The target is a NIPSNAP domain-containing protein from Caldilineaceae.

Target sequence: MYINRRTFSTRIGRGEDAVSILKTGAKRLGWKPIYRILTSHFGTFGEVQLELEFETLADYEQFWADFDAAPETAGIMAQWLETVQEGGTNELWEVA

Starting nanobody, numbered sequentially along its chain: EVQLQASGGGLVQAGGSLRLSCAASRSISMFLRAGWYRQAPGKQRELVASINMFGRTEYPDSVKGRFAISRDNAENTVYLQMNSLKPEDTAVYYCNTRLARLLQFWGQGTQVTVSS

Predicted complex (target, then binder):
Amino acid sequence: MYINRRTFSTRIGRGEDAVSILKTGAKRLGWKPIYRILTSHFGTFGEVQLELEFETLADYEQFWADFDAAPETAGIMAQWLETVQEGGTNELWEVA
Amino acid sequence: EVQLQASGGGLVQAGGSLRLSCAASRSISMFLRAGWYRQAPGKQRELVASINMFGRTEYPDSVKGRFAISRDNAENTVYLQMNSLKPEDTAVYYCNTRLARLLQFWGQGTQVTVSS
């Protein structure tokens, strides 16, 4: 099993907007993998994490290929760029 | 509002090498695919290399084995190493990134001229 973890810093005052964009985008795109949205409770202010679970590397690659191809994605990503700061990370972890 | 800055073009003799750089204003870990395209006068723009977020690369037969695309996440930069250059490689080279099929960003071109 693989966990794709994406970490973002939101612009000042935009933390709730970032969460809303992720929730609404996942619904609009009909995301099938198990996913979760995390906000910092103790630590860096304004940080949001998106985690998705995949059984195989092929599932992970296909998911992001489908995200790339979907017509709704451009609008979601345009809103996202206005909501998050530069930087962030994109990680893939294997559950041992 | 992803800005891309392409550099590294120039004049080189046939058989020579060049490395092109494409520096991004946002973390390159965000984009799903980056690529290099080229356009010679009177011709259509063509893909010469792409790399996806997993590191998988694609090349047309015309450059396969001679060109190599790579990425450096720490410097937010995508590279094109061009070896064994031929006069037919003469073109303006453009870098591109995409966050989605319908949301792509293009750099300004950098001229590559290969003399015989």

Nothing here is measured: all structures and effects on binding are computed predictions.

## Variant 1

Problem: Binder S27 and S29 graze target G87/G88 and N90 respectively, while binder L32 rests on target F67 and D68. Which way does predicted affinity move with S27->V, S29->N and L32->F in CDR1?

Solution: Sharply upward, making this the incumbent. Binder F32 lies against target A65 and D68, while binder V27 and N29 skim the target's E86–G88 loop. The ring may cover the helix better, but no replacement is tested alone.

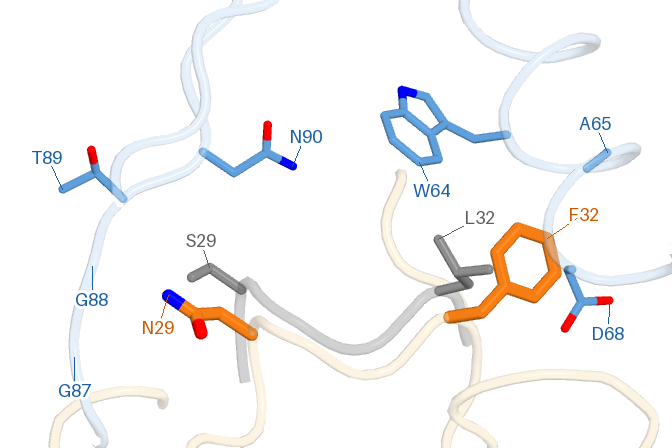
L32->F and S29->N near target A65, D68 and G88, with old side chains gray, new ones orange and target residues blue. These views use one predicted model apiece and draw its polar contacts as dashes; the description keeps to bonds found in a majority of the models.

## Variant 2

Problem: In CDR1, M30 brushes target W80 and L81. How does M30->N change predicted affinity?

Solution: It probably changes little, and the incumbent stays. Binder N30 grazes target R6, F8, M77 and W80, and binder N29 gains a hydrogen bond to target G87's backbone. Trading loose contacts apparently costs little.

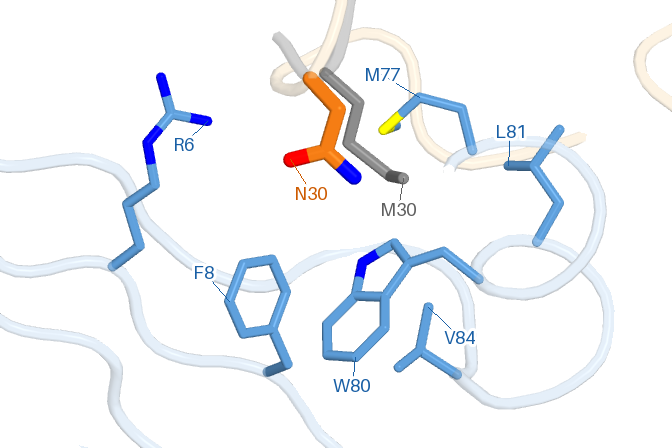
M30->N near target R6, F8, M77 and W80.

## Variant 3

Problem: In CDR3, F105 lightly touches target L81. Is the F105->S version predicted to bind better than the incumbent?

Solution: No, it is predicted to bind less well. Serine makes no lasting contact, suggesting that even a light hydrophobic touch helps here.

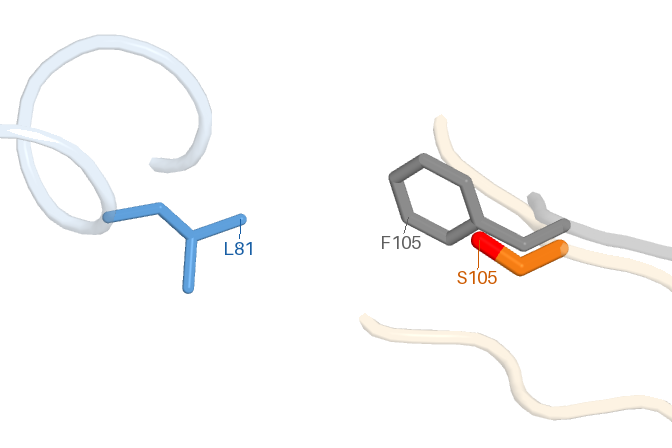
F105->S near target L81.

## Variant 4

Problem: In CDR3, R101 hydrogen-bonds through its backbone to target D68 and through its side chain to target A69's backbone. Weaker or stronger: the binder with R101->A?

Solution: Much weaker, the prediction says. The D68 bonds survive, but the A69 bond goes and binder L102 leaves target P71. The long, basic side chain seems to matter.

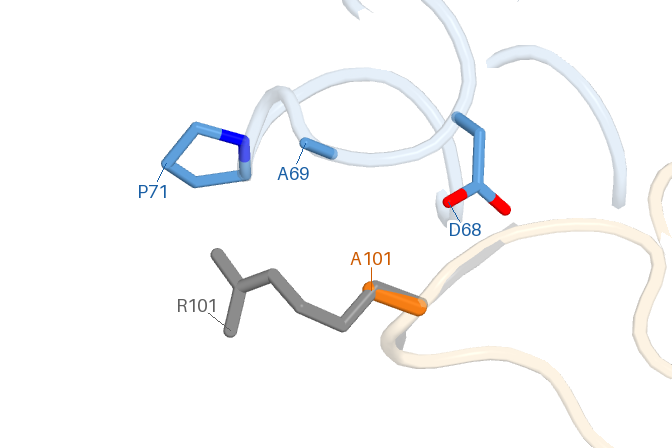
R101->A near target D68, A69 and P71.

## Variant 5

Problem: Binder M30 grazes target W80 and L81, and CDR2's F54 covers target Y60, E61 and W64. In CDR3, R98 forms a salt bridge with target D68, and L99 meets target L81. Could M30->T, F54->Y, R98->G and L99->F weaken the interaction?

Solution: Yes, modelled binding weakens greatly. No reliable pose emerges, so contacts cannot explain this, though glycine cannot supply the salt bridge.

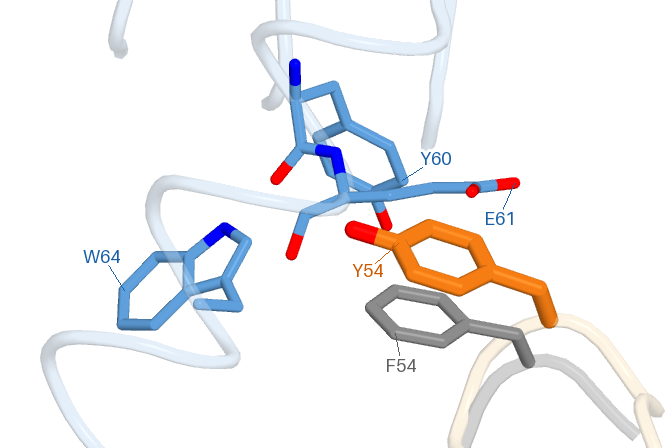
F54->Y near target Y60, E61 and W64.

## Variant 6

Problem: In CDR3, L102 leans on target P71. In which direction does L102->S move predicted affinity?

Solution: Upward, and this becomes the incumbent. Serine only brushes target A74, but binder V2 and N29 now pack against target L81 and G88 respectively, and binder S25 hydrogen-bonds to target E86. A smaller residue may let the nanobody settle differently.

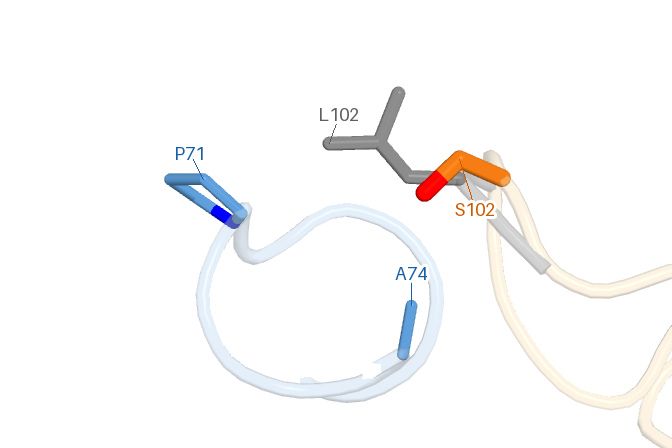
L102->S near target P71 and A74.

## Variant 7

Problem: Binder F32 covers target W64, A65 and D68. Binder R98 and R101 also hold D68, and binder A100 meets target T73 and A74. How do F32->R, R98->V, A100->E and R101->G change predicted affinity?

Solution: They probably lower it greatly. The binder's placement is uncertain, so disruption around target D68 is only a plausible cause.

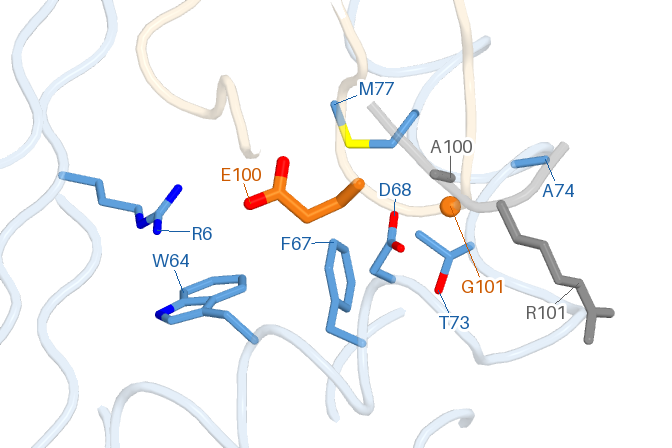
A100->E and R101->G near target D68, T73 and A74.

## Variant 8

Problem: Binder M30 now nestles against target F8, M77, W80 and L81. Should the M30->N version bind better than this incumbent?

Solution: No, far poorer binding is predicted. Asparagine hydrogen-bonds to target R6 but gives up the hydrophobic packing, and binder S25, N29 and A100 lose contacts. The replacement probably costs more than in variant 2 because methionine is better seated here.

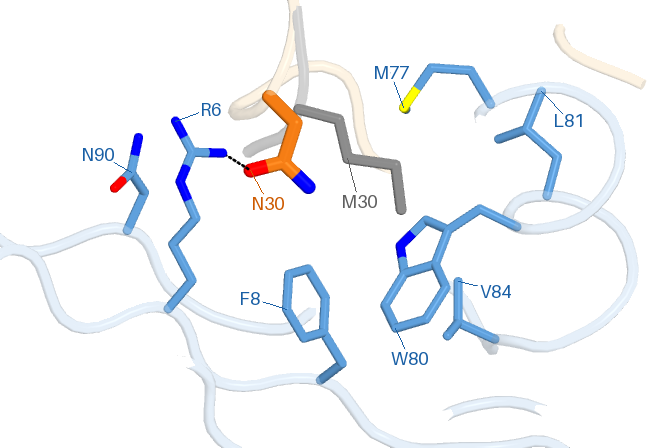
M30->N near target R6, F8, M77, W80 and L81.

## Variant 9

Problem: In CDR1, R26 bonds to the backbone of target L81 and V84 but lies near the like-charged target R11. Binder M30 occupies its hydrophobic patch, binder R101 holds target D68 and A69, and binder S102 grazes target A74. Weaker or stronger: the binder with R26->Y, M30->N, R101->K and S102->D?

Solution: Stronger in the prediction, so this is the new incumbent. Binder Y26 hydrogen-bonds to target W80 and packs against it, L81 and V84. Binder N30 bonds to target R6 and N90, while binder V27 and N29 engage target G88–N90. Binder K101 keeps the D68 bonds, and D102 still grazes target A74. Tyrosine may relieve repulsion and take over methionine's packing, freeing position 30 for polar bonds, though no replacement is isolated.

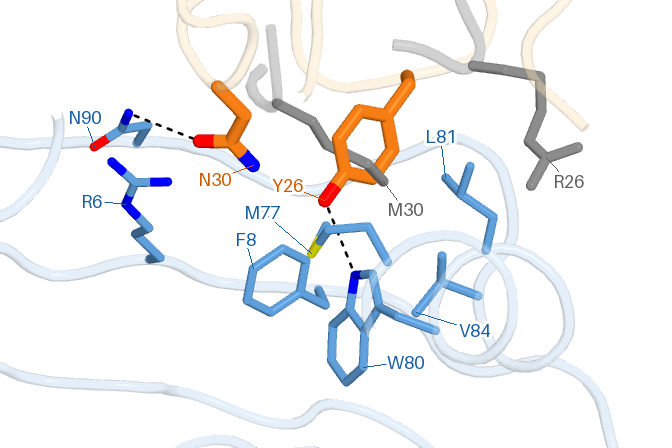
R26->Y and M30->N near target R6, W80, L81 and N90.

## Variant 10

Problem: Binder Y26 bonds to target W80, N30 to target R6 and N90, and K101 to target D68, while D102 skims target A74. Could Y26->R, N30->L, K101->R and D102->E weaken the interaction?

Solution: Yes, a large loss is predicted. Binder R26 again approaches target R11, and binder L30 merely brushes target F8. Contacts at 101 and 102 persist, pointing to repulsion and lost bonds in CDR1.

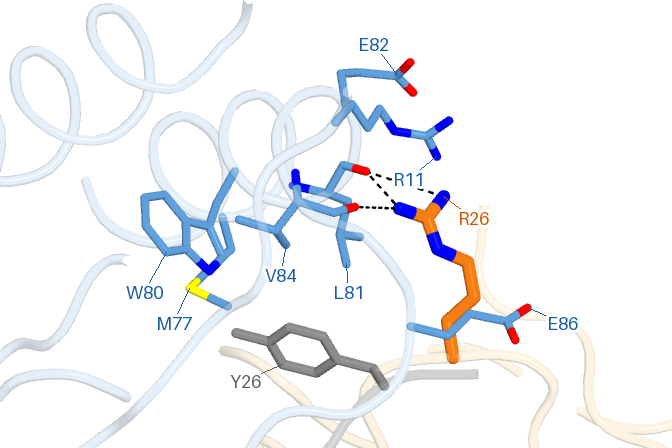
Y26->R near target R11, W80 and E86.

## Variant 11

Problem: Binder Y26, N29 and F32 engage target W80, N90 and W64 respectively, and CDR3's L103 rests on target A74 and M77. Which way does predicted affinity move with Y26->H, N29->W, F32->I and L103->I?

Solution: Steeply downward. Without a dependable pose, the contacts cannot reveal why.

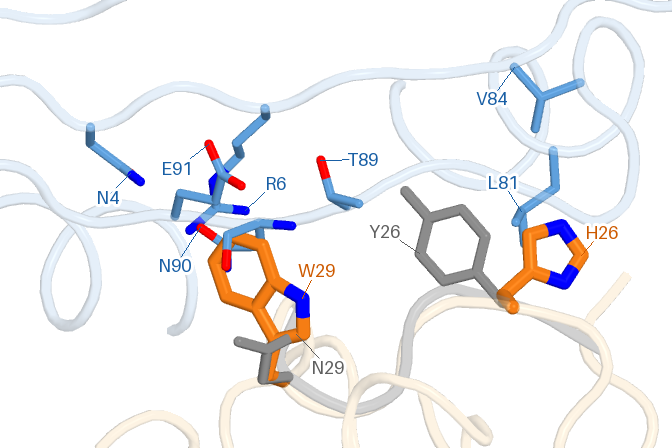
Y26->H and N29->W, laid onto the incumbent's pose, near target L81, V84 and N90.

## Variant 12

Problem: Binder Y26 and N29 hydrogen-bond to target W80 and N90 respectively. Binder V27 covers target G88 and T89, and binder D102 grazes target A74. How do Y26->F, V27->L, N29->V and D102->T change predicted affinity?

Solution: They probably lower it substantially. Binder F26, L27 and V29 still pack, and F26 gains a backbone bond to target E86, but the bonds to target W80 and N90 vanish. Packing alone seems insufficient here.

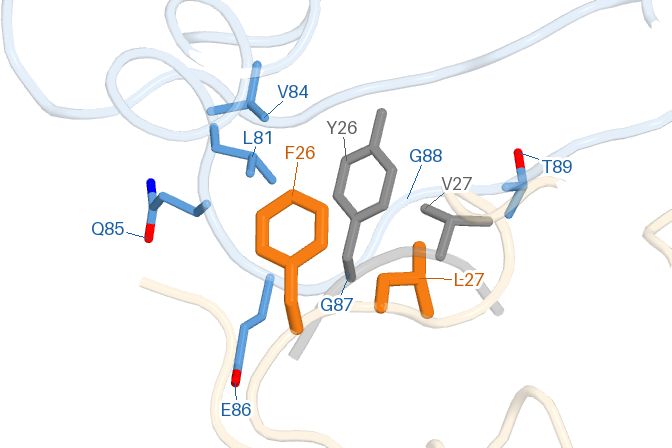
Y26->F and V27->L near target L81, V84 and G88.

## Variant 13

Problem: Binder Y26 lies against target W80, L81 and V84, while F32 and CDR2's M53 share target W64. Is the version with Y26->D, F32->Y and M53->F expected to outbind the incumbent?

Solution: No, it is predicted to be far poorer. No trustworthy pose is available to explain this, although aspartate seems ill suited to a hydrophobic patch.

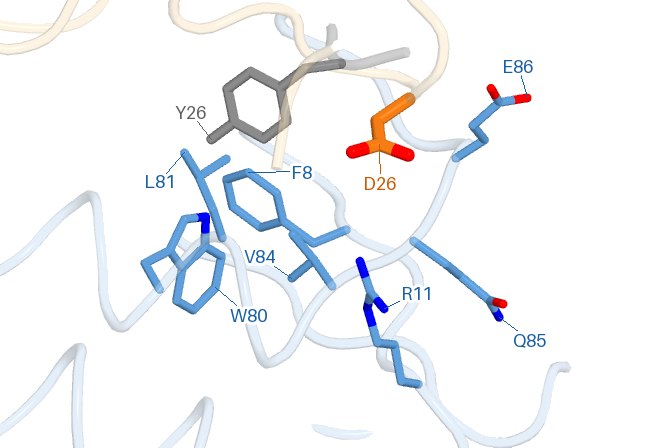
Y26->D, laid onto the incumbent's pose, near target W80, L81 and V84.

## Variant 14

Problem: Binder Y26 both packs against and hydrogen-bonds to target W80. Weaker or stronger: the binder with Y26->E alone?

Solution: Far weaker, as modelled. Glutamate forms a salt bridge with target R11, but the tyrosine contacts disappear, along with binder V27's packing and N29's backbone bond to target N90. Tyrosine probably helps position CDR1.

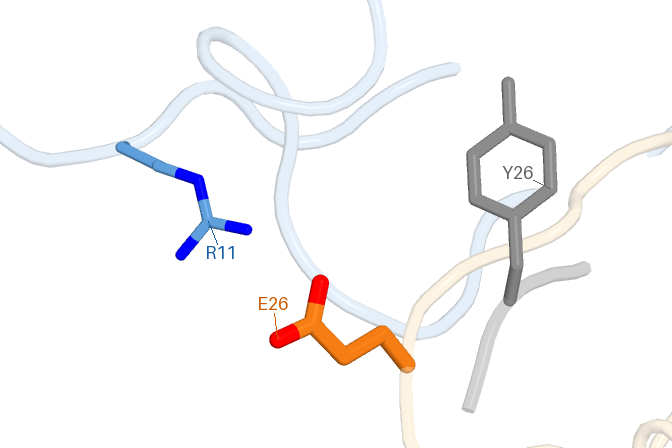
Y26->E near target R11, with the incumbent laid onto the new pose.

## Variant 15

Problem: Binder R98 pairs its charge with target D68. Could R98->L weaken the interaction?

Solution: Yes, predicted binding falls sharply. Leucine scarcely reaches D68, and binder S25 and F54 lose their packing against target E86 and W64 respectively. The salt bridge likely anchors the binder.

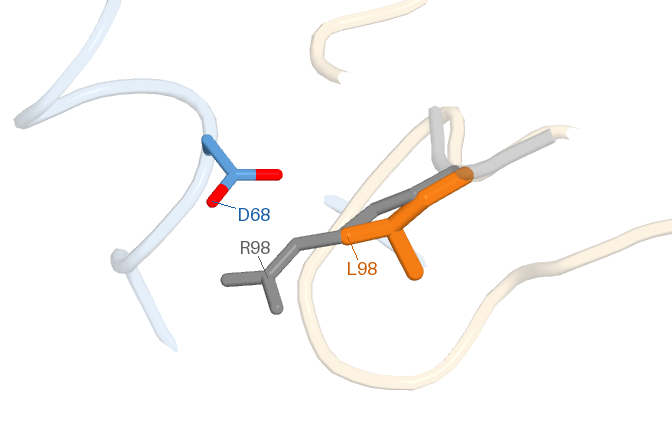
R98->L near target D68.

## Variant 16

Problem: Binder V27 covers target G88 and T89, binder N30 bonds to target R6 and N90, and binder K101 holds target D68 and A69. Where does predicted affinity go with V27->S, N30->S and K101->A?

Solution: Far downward. Binder S27 meets target G87, S30 only grazes target R6, and A101 keeps just its backbone pairing with target D68. The smaller side chains may lack the necessary reach.

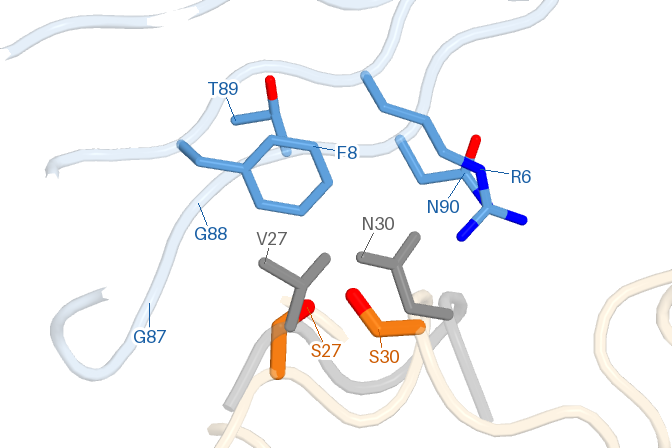
V27->S and N30->S near target R6, G87 and N90.

## Variant 17

Problem: Binder L99, L103 and F105 together cover target A74, M77 and L81. How do L99->F, L103->N and F105->I change predicted affinity?

Solution: They probably lower it greatly. The pose is unresolved, so a poorer fit to this hydrophobic helix face remains conjecture.

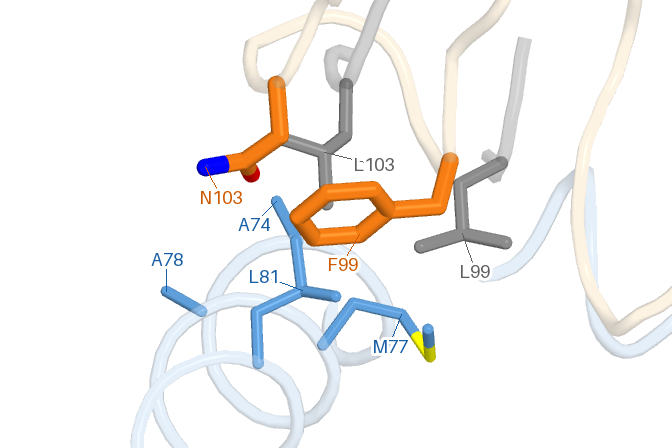
L99->F and L103->N near target A74, M77 and L81.

## What the predictions favor

The best design is variant 9, predicted to bind far better than the start. It carries R26->Y, S27->V, S29->N, M30->N, L32->F, R101->K and L102->D.

Final sequence: EVQLQASGGGLVQAGGSLRLSCAASYVINNFFRAGWYRQAPGKQRELVASINMFGRTEYPDSVKGRFAISRDNAENTVYLQMNSLKPEDTAVYYCNTRLAKDLQFWGQGTQVTVSS

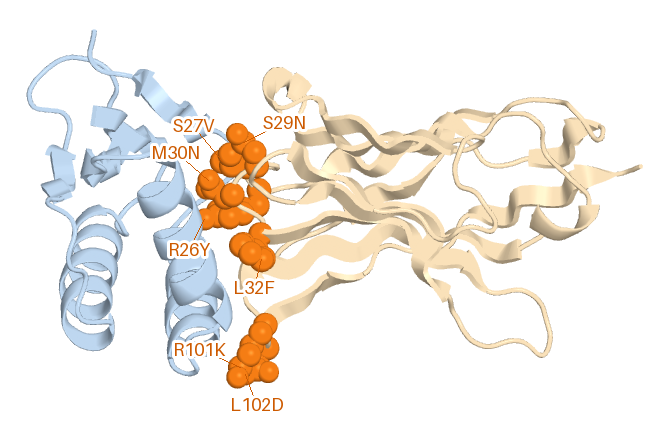
The final complex, with the target pale blue, the binder pale orange and side chains that differ from the start as orange spheres.

In CDR1, the predictions favor tyrosine at 26 against target W80, L81 and V84. Alongside it, they favor valine at 27 and asparagines at 29 and 30 that hydrogen-bond to the target's strands, although this support comes from combined replacements.

Around target D68, they favor a salt-bridging arginine at binder position 98 and a long, basic residue at 101. Hydrophobic binder F32, M53 and F54 surround target W64, while binder L99, L103 and F105 cover the target's M77/L81 helix face. Binder R56 pairs with target E61 but is never varied. Position 102 accepts a small polar residue.

The predictions argue against charge at 26, removing the positive charge at 98, shrinking 101 or 105, and trading away well-seated hydrophobic packing for an isolated polar bond.